# Designing an antibody Fv against a metal-sensing repressor

The surface this antibody Fv covers is a helical face of a metal-sensing transcriptional repressor from Eggerthellaceae.

Target sequence: MTDPTPAAQACCGKQKDTPRSDELQADLTRRINRAIGQLGGVKAMIEDNRYCGDVLTQLAAVESAVHAISGIVLTNHFHTCVVEQIQAGNEEIVDEALALVKKFSR

Starting Fv: VH: DVQLQESGPSLVKPSQTLSLTCSVTGDIYIYDDWSWIRKFPGNRLEYMGYVNSSGLSIYNPSLKSRISITRDTSKNQYYLDLNSVTTEDTATYYCANHYGEYWGQGTLVTVSA VL: DIVLTQSPATLSVTPGNSVSLSCRASQSVNDFLHWYQQKSHESPRLLIKYASERESGIPSRFRGRGRGTRFRLSINSVETEDFGMYFCQQVWGVLDTFGGGTKLEIK

In silico complex, binder last:
């Protein structure tokens, strides 16, 4: 986590220097809570030996929910850290952004 | 701010398909999910299902063979189709975001010969 | 399905008095339980989320508590605007379900 080189680590440090907006924090928390509830439901389906097709459908829903959360986090990264670095003339941030897109958009 | 509006027929004959549209305006977030809920005479609420931001739909098992919930992201419209309706499907139908913060005004649909 | 049982079905109260509404789940939903108010000819209004968190704009006289299978919504010093239907909703399972509702009416 803290094995960093300069620009990327300044944007993505262990903890943000400035907190996310209250609205974004609430949105992310809401989505995470929903996904936790969905996983609780899937756990119960597995314990009840429910049909695998139904379980897989619900797991697909959880995967989609987590993907949406990742998209929100990544979008915020672009609007904050990436914009700041580009405005400071640090074009190398583009390569970091592309790597993150590949890593978190899967 | 987000506004939801249900539209569709107020009267449907038995055995037909009930089709409703939810139109969403305002500060729409591309990652939001959208639900359909209905309220029967006698004030019972039933969660019918939702469609997520990727287009995957999750349905109430009691309706699974008859229900379709879909979306058109380019129009910010969300659709409910309920096949083979009976008088037991008479209800006020609501669309809402999945988290329950925003609801449409509701539309009463009566199923009658 | 997770069944939510609300009681009482109807609660008559004089404005100014306090009331408590019950919601019981057929299996644990942790604190993933919401409360809604619905007045005549209006859409449901989210009051309490996750058992105890008041939604923005909801008066402090509304308080939620509970975890697991037993939940309560308290309304201290009921006002005339509070009469209507109250529903609980669980958001723990793979599909949400609602309770049967409690009608709060003037005594």
């Amino acid at each position: 986590m803290t094995d960093p080189t300069p620009a990327a680590q300044a944007c993505c440090g262990k903890q943000k220097d400035t907190p996310r907006s209250d609205e974004l924090q609430a949105d992310l928390t809401r989505r995470i809570n929903r996904a936790i509830g969905q996983l609780g439901g899937v756990k119960a389906m597995i314990e009840d030996n429910r049909y695998c097709g139904d379980v897989l459908t619900q797991l697909a829903a959880v995967e989609s929910a987590v993907h949406a959360i990742s998209g929100i986090v990544l979008t915020n990264h672009f609007h904050t850290c990436v914009v700041e670095q580009i405005q400071a003339g640090n074009e190398e941030i583009v390569d970091e952004a592309l790597a993150l897109v590949k890593k978190f958009s899967r | 701010d987000v506004q939801l509006q249900e539209s569709g027929p107020s009267l449907v004959k038995p055995s037909q398909t009930l089709s409703l549209t939810c139109s969403v305006t305002g500060d729409i977030y591309i990652y939001d999910d959208w639900s359909w809920i209905r309220k029967f005479p006698g004030n019972r609420l039933e969660y019918m299902g939702y469609v997520n931001s990727s287009g995957l739909s999750i349905y109430n098992p009691s309706l699974k063979s008859r229900i379709s919930i879909t979306r058109d992201t380019s129009k910010n419209q969300y659709y409910l189709d309920l096949n083979s309706v009976t008088t037991e499907d008479t209800a006020t139908y609501y669309c809402a975001n999945h988290y329950g913060e925003y609801w449409g005004q509701g539309t009463l649909v009566t199923v009658s010969a | 399905d997770i069944v939510l049982t609300q009681s009482p079905a109807t609660l008559s109260v004089t404005p100014g008095n306090s009331v408590s509404l019950s919601c019981r789940a057929s299996q644990s939903v942790n604190d993933f339980l919401h409360w809604y108010q619905q007045k005549s000819h209006e859409s449901p209004r989210l009051l309490i989320k996750y058992a105890s968190e008041r939604e923005s704009g909801i008066p402090s006289r509304f308080r939620g508590r509970g975890r697991g299978t037993r939940f309560r919504l308290s309304i201290n010093s009921v006002e005339t605007e509070d009469f209507g239907m109250y529903f609980c909703q669980q958001v723990w399972g793979v599909l949400d379900t609602f309770g049967g509702g409690t009608k709060l009416e003037i005594k």

H: and L: mark the binder's heavy and light chains, each numbered sequentially; unprefixed residues are the target's. Every structure and outcome here is computed, not measured in an assay.

Each variant is built on and compared with the running best, and its changes carry forward only if it takes over. The starting design has no reliable modelled placement.

## Variant 1

Might the variant with H:p.Ser53Tyr and L:p.Val91Ile be expected to bind more poorly? No; it should bind far better.

A defined pose emerges. H:Tyr53, in CDR-H2, rests against Ser64 and Ala68 and hydrogen-bonds to their backbone, plausibly because small side chains leave the helix accessible. The backbone of L:Ile91, in CDR-L3, bonds to Arg34. Both changes enter the running best.

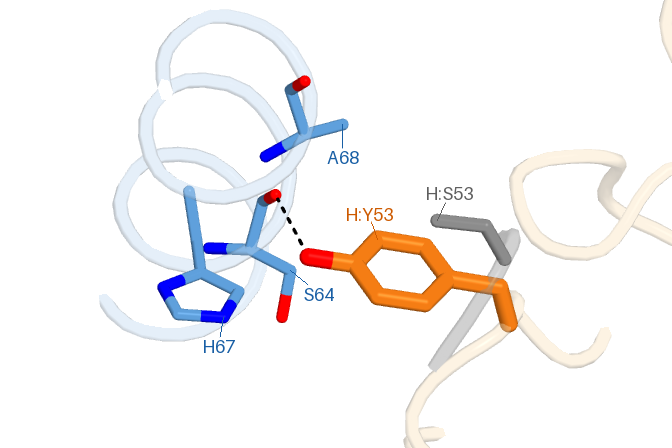
H:p.Ser53Tyr beside Ser64, His67 and Ala68, with the old side chain gray, the new orange and target residues blue. Each close-up shows one of several predicted models, with close polar atoms joined by dashes; the description keeps to bonds found in a majority of the models.

## Variant 2

Do H:p.Ser54Arg and L:p.Asp96Ala weaken or strengthen predicted binding? Neither; it is about steady.

H:Arg54 trades serine's hydrogen bond to Ser64 for packing against Ser64 and His67. CDR-L3's L:Ala96 gives up only a faint touch on Arg34. Gains and losses elsewhere may cancel.

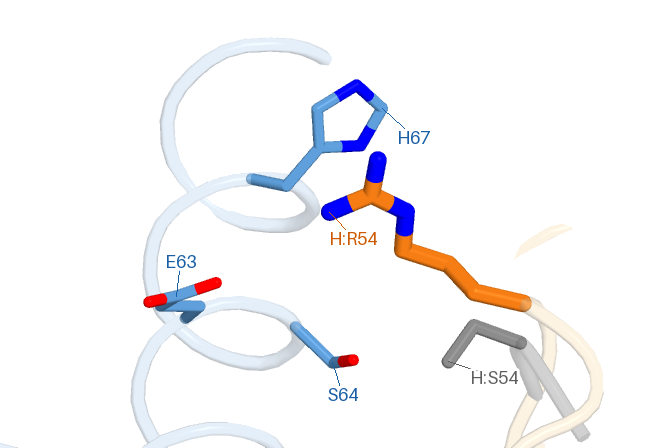
H:p.Ser54Arg with Glu63, Ser64 and His67.

## Variant 3

Weaker or stronger in prediction: the binder with H:p.Tyr31Met and L:p.Asp96Arg? Far weaker.

No dependable pose remains. CDR-H1 loses the ring that lay against Ala68 and Ile72, while L:Arg96 puts positive charge near Arg34. Either could be responsible.

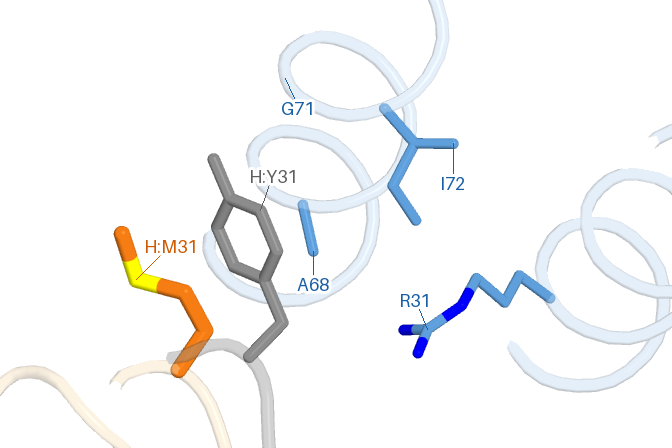
H:p.Tyr31Met overlaid on the earlier pose, with Arg31, Ala68, Gly71 and Ile72.

## Variant 4

Could you tell me whether L:p.Phe32His and L:p.Ile91Val make a weaker predicted binder? Not weaker; stronger, in fact.

In CDR-L1, phenylalanine leaned on Arg30, Asn33 and Arg34; histidine's polar ring instead hydrogen-bonds to the backbone of Asn33 and Gly37. The restored L:Val91 keeps the backbone bond and nestles against Arg34. Although L:Glu53 loses a salt bridge to Arg30, this becomes the running best.

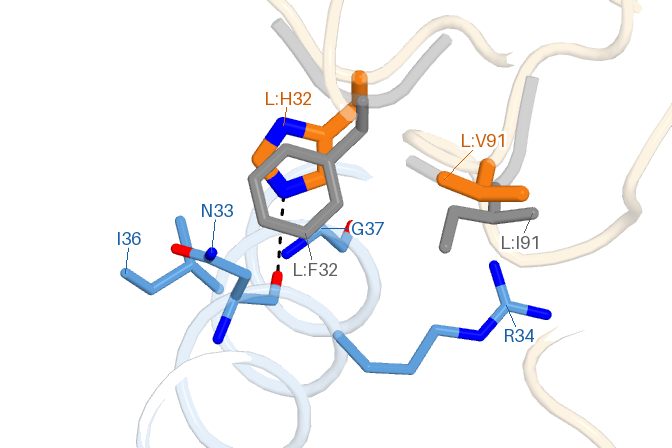
L:p.Phe32His and L:p.Ile91Val, superposed, with Asn33, Arg34, Ile36 and Gly37.

## Variant 5

Predict the direction in which H:p.Ile58Phe and H:p.Tyr99Asn shift affinity. Downward; affinity likely drops.

H:Phe58 keeps isoleucine's contacts with Thr57 and Ala61 but loses Gln58. In CDR-H3, H:Asn99 abandons tyrosine's packing against Arg30 and Arg34. Aromatic rings sit well against arginine, so that loss may matter.

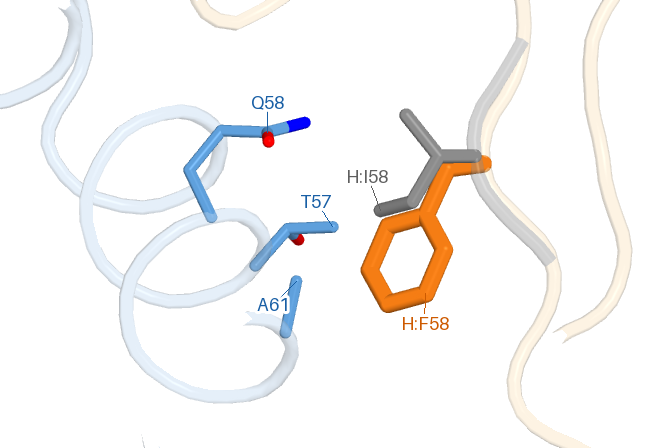
H:p.Ile58Phe with Thr57, Gln58 and Ala61.

## Variant 6

Might H:p.His98Tyr with L:p.Tyr50Trp be expected to bind more poorly? No; it should bind better.

H:Tyr98, in CDR-H3, keeps histidine's hydrogen bond and packing with Arg34 and adds a bond to Gln38. In CDR-L2, the broader L:Trp50 covers Arg30 as well as Asn33. Greater reach plausibly helps at both positions, and the pair joins the running best.

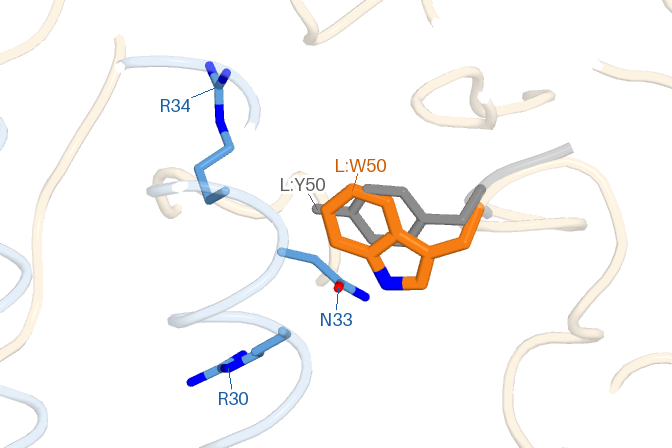
L:p.Tyr50Trp with Arg30, Asn33 and Arg34.

## Variant 7

Do H:p.Tyr29Asn and H:p.Ser54Asp weaken or strengthen modelled binding? Neither; it holds roughly level.

H:Asn29, in CDR-H1, leaves Ile72 and only grazes Asp27 and Arg31, suggesting the tyrosine is dispensable. H:Asp54 preserves the hydrogen bond to Ser64.

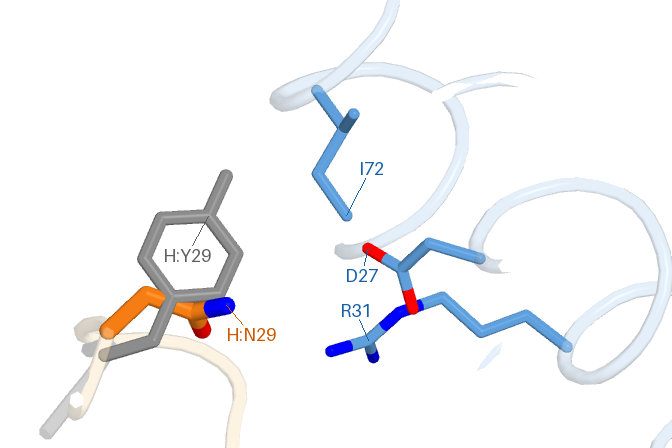
H:p.Tyr29Asn with Asp27, Arg31 and Ile72.

## Variant 8

Weaker or stronger in prediction: the binder with H:p.Ser54Asp and L:p.Glu53Thr? Much weaker.

H:Asp54 again bonds to Ser64, and neither residue at L:53, in CDR-L2, keeps a stable target contact. The aspartate's earlier tolerance casts suspicion on the threonine, but the contacts do not explain the drop.

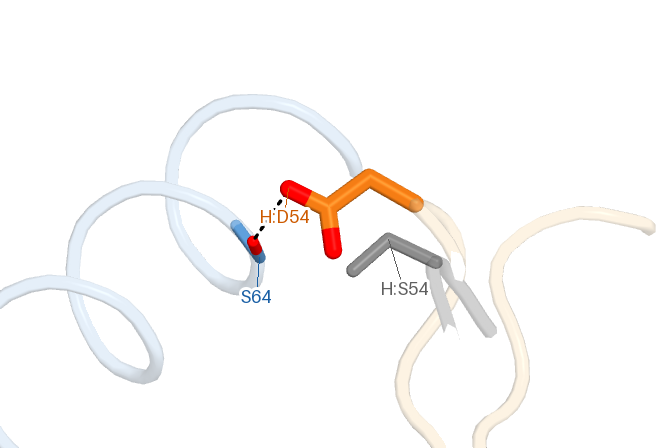
H:p.Ser54Asp with Ser64.

## Variant 9

Would H:p.Tyr31Gln and H:p.Leu56Tyr make a weaker predicted binder? Yes, a far weaker one.

H:Gln31 retains the backbone bond to Arg31 and contact with Ile72, but uncovers Ala68 and Gly71. In CDR-H2, H:Tyr56 swaps leucine's fit against Ala60 and Ala61 for Ser64, where H:Tyr53 loses its hold. The bulkier residue may crowd its neighbour.

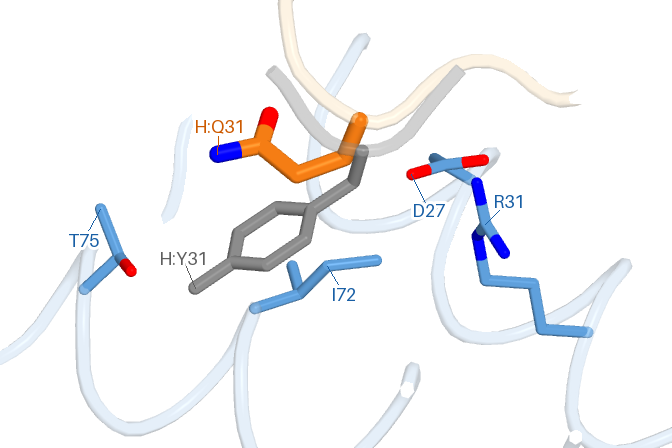
H:p.Tyr31Gln, superposed, with Asp27, Arg31, Ile72 and Thr75.

## Variant 10

Predict how H:p.Tyr99His and L:p.Asp96Tyr shift affinity. Downward; it likely falls.

H:Tyr99 lay against Arg30, Arg31 and Arg34, and L:Asp96 by now forms a salt bridge with Arg34. Neither replacement makes a lasting contact, probably leaving this positive patch poorly matched.

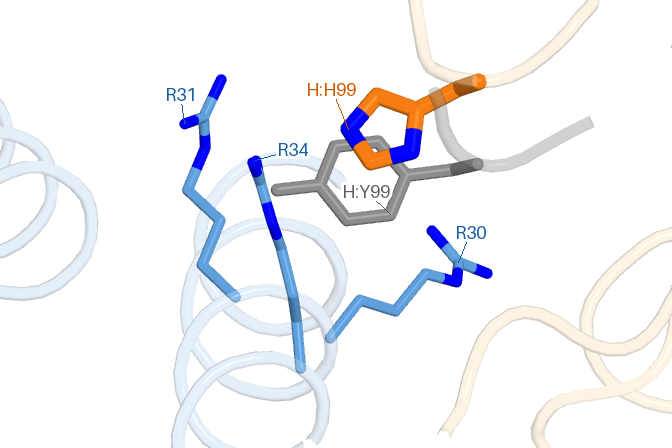
H:p.Tyr99His with Arg30, Arg31 and Arg34.

## Variant 11

Might H:p.Tyr31His with L:p.Asp96Glu be expected to bind more poorly? Yes, much poorer binding is expected.

The smaller H:His31 keeps Arg31 and Ala68 but loses Gly71 and Ile72. L:Glu96 preserves the charge yet loses the Arg34 salt bridge, suggesting that side-chain length matters too.

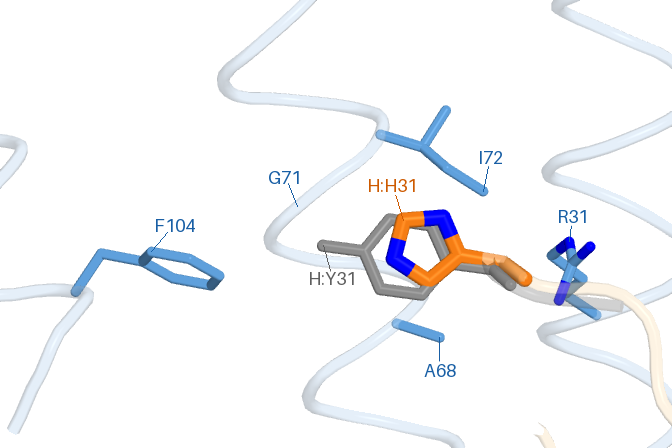
H:p.Tyr31His with Arg31, Ala68, Gly71, Ile72 and Phe104.

## Variant 12

Do H:p.Asp32Asn and H:p.Ser54Tyr weaken or strengthen predicted binding? They weaken it greatly.

H:Asn32, in CDR-H1, just brushes Arg31, as aspartate did. H:Tyr54 exchanges the Ser64 bond for contact with His67. The pose moves, pulling H:Tyr31 off Ala68 and Gly71. Bulk alone is an incomplete explanation, since arginine was tolerated at H:54.

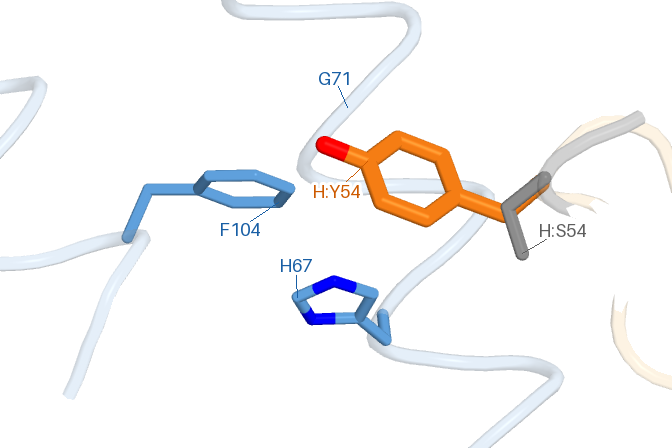
H:p.Ser54Tyr, superposed, with His67, Gly71 and Phe104.

## Variant 13

Weaker or stronger in prediction: the binder with H:p.Tyr53Leu and H:p.Glu101Pro? Weaker.

Leucine has no hydroxyl to sustain tyrosine's bonds to the Ser64 and Ala68 backbone, and hardly reaches Ser64. Proline removes CDR-H3's salt bridge to Arg30. Both losses could contribute.

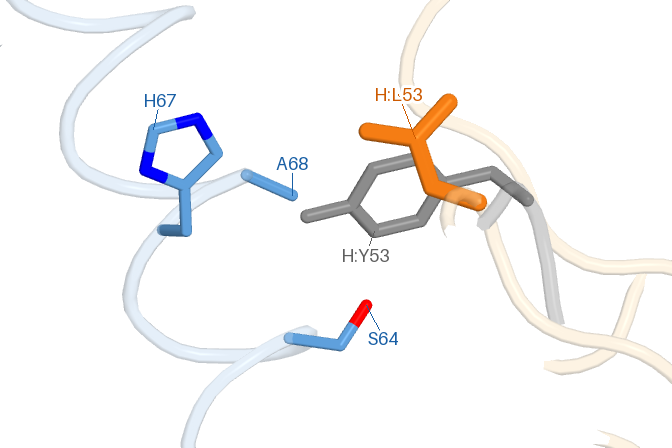
H:p.Tyr53Leu with Ser64, His67 and Ala68.

## Variant 14

Could you tell me whether L:p.Trp92Gln and L:p.Val94Thr make a weaker predicted binder? Not weaker, just about equivalent.

In CDR-L3, threonine matches valine's shape and keeps its contacts with Gly41, Met45 and Gln58. L:Gln92 only skims the helix where tryptophan covered Ile36, Gly37 and Gly40, so that coverage appears optional.

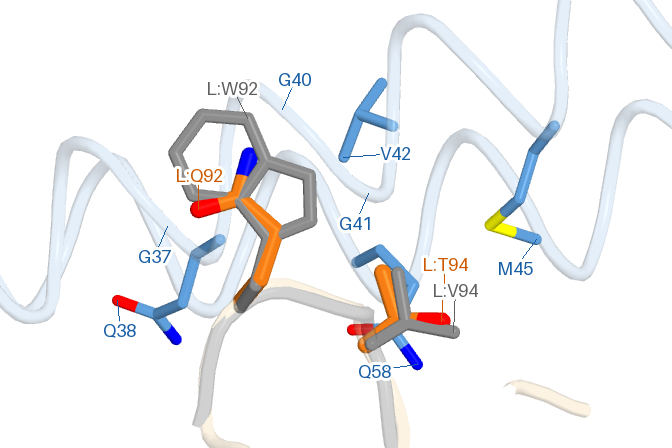
L:p.Trp92Gln and L:p.Val94Thr with Gly37, Gln38, Gly40, Gly41, Met45 and Gln58.

## Variant 15

Predict how H:p.Tyr98Asn and L:p.Trp50Glu shift affinity. Downward; it likely drops sharply.

H:Asn98 loses the bonds to Arg34 and Gln38. L:Glu50 leaves Asn33 and scarcely meets Arg30, despite their opposite charges. Charge apparently cannot make up for the lost rings.

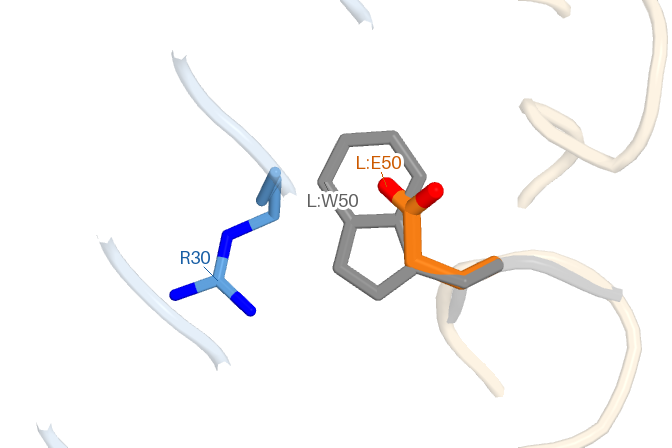
L:p.Trp50Glu, superposed, with Arg30.

## Variant 16

Might H:p.Tyr98Ser with L:p.Trp50Tyr be expected to bind more poorly? Yes, far more poorly.

Serine keeps a hydroxyl but seems too short to bond with Arg34 or Gln38. L:Tyr50 retains Asn33 and loses Arg30. Because earlier running bests carried that tyrosine, the serine is the likelier cause, though it is not tested alone.

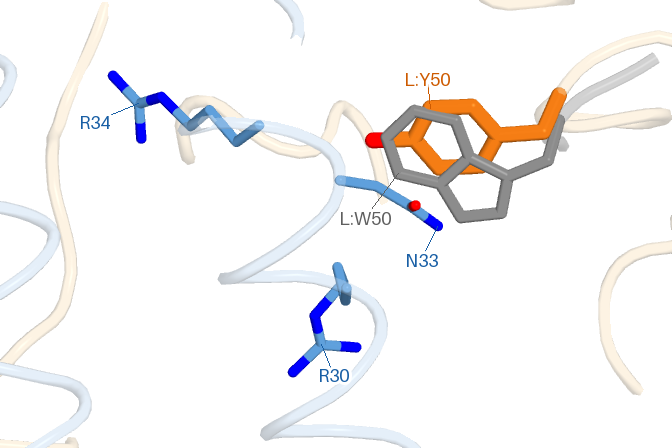
L:p.Trp50Tyr with Arg30, Asn33 and Arg34.

## Variant 17

Do H:p.Asp32Tyr and L:p.Val91Glu weaken or strengthen modelled binding? They weaken it.

H:Tyr32 stays marginal at Arg31. L:Glu91 keeps valine's backbone bond and packing with Arg34 without gaining a salt bridge, while L:His32 loses its Gly37 bond. An unpaired charge may be costly, but the contacts explain little.

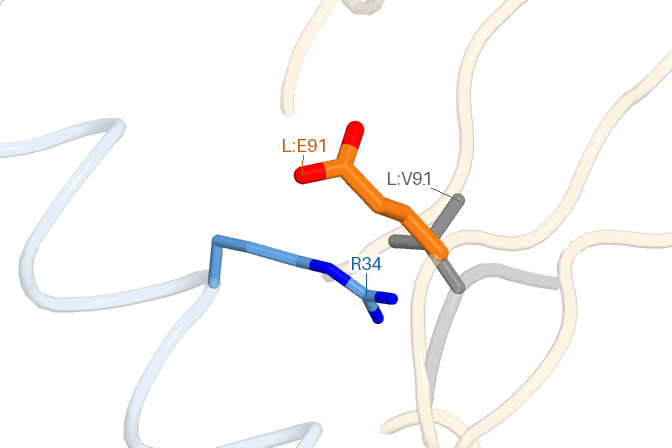
L:p.Val91Glu with Arg34.

## Variant 18

Weaker or stronger in prediction: the binder with H:p.Tyr53Ile and H:p.Glu101Gln? Far weaker.

Like leucine, isoleucine forfeits tyrosine's hydrogen bonds and makes only slight contact with Ser64; H:Ser54 loses its bond there too. Neutral H:Gln101 still lies against Arg30 but cannot form the salt bridge. Either change may account for the decline.

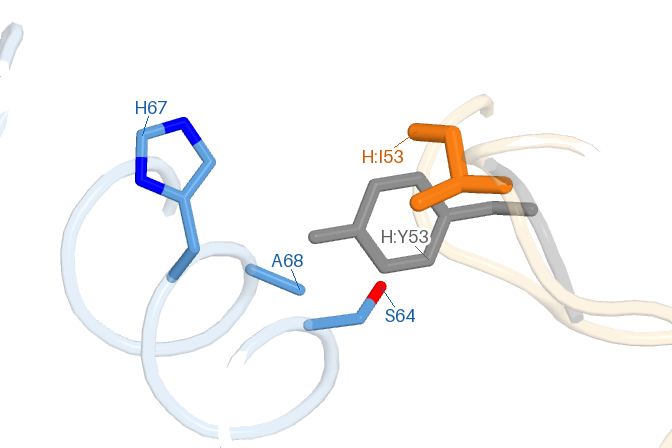
H:p.Tyr53Ile with Ser64, His67 and Ala68.

## The overall best

Variant 6 is the best design, carrying H:p.Ser53Tyr, H:p.His98Tyr, L:p.Phe32His and L:p.Tyr50Trp. It is predicted to bind far better than the start, with moderate confidence in the interface.

Final Fv: VH: DVQLQESGPSLVKPSQTLSLTCSVTGDIYIYDDWSWIRKFPGNRLEYMGYVNYSGLSIYNPSLKSRISITRDTSKNQYYLDLNSVTTEDTATYYCANYYGEYWGQGTLVTVSA VL: DIVLTQSPATLSVTPGNSVSLSCRASQSVNDHLHWYQQKSHESPRLLIKWASERESGIPSRFRGRGRGTRFRLSINSVETEDFGMYFCQQVWGVLDTFGGGTKLEIK

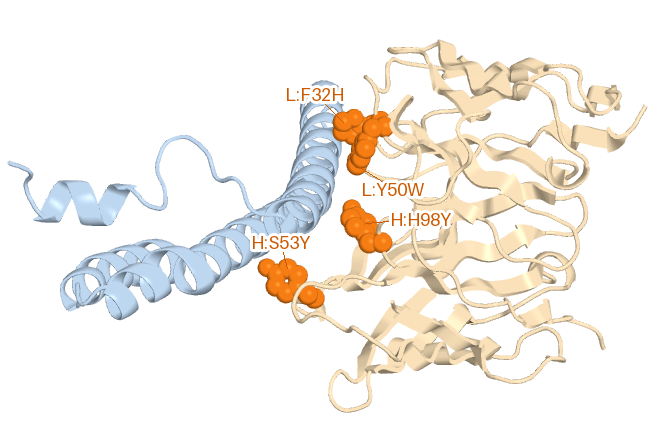
The final complex, with the target pale blue, the binder pale orange and side chains that differ from the start as orange spheres.

## What this target wants

Because changes came in pairs, individual preferences are inferences. Around Arg30, Arg31 and Arg34, the predictions favor large aromatics (H:Tyr98, H:Tyr99, L:Trp50) supported by well-placed acids (H:Glu101, L:Asp96). From Ser64 to Ile72, they favor tyrosines at H:31 and H:53. Exposed helix backbone suits rings that can hydrogen-bond, such as H:Tyr53 and L:His32, while Ala60 and Ala61 suit the aliphatic H:Leu56.

H:29, L:92 and L:94 appear more forgiving. The predictions argue against shrinking the central aromatics, putting tyrosine at H:54 or H:56, discarding H:Asp32 or L:Glu53 because they seem idle, and adding acids merely because an arginine is nearby.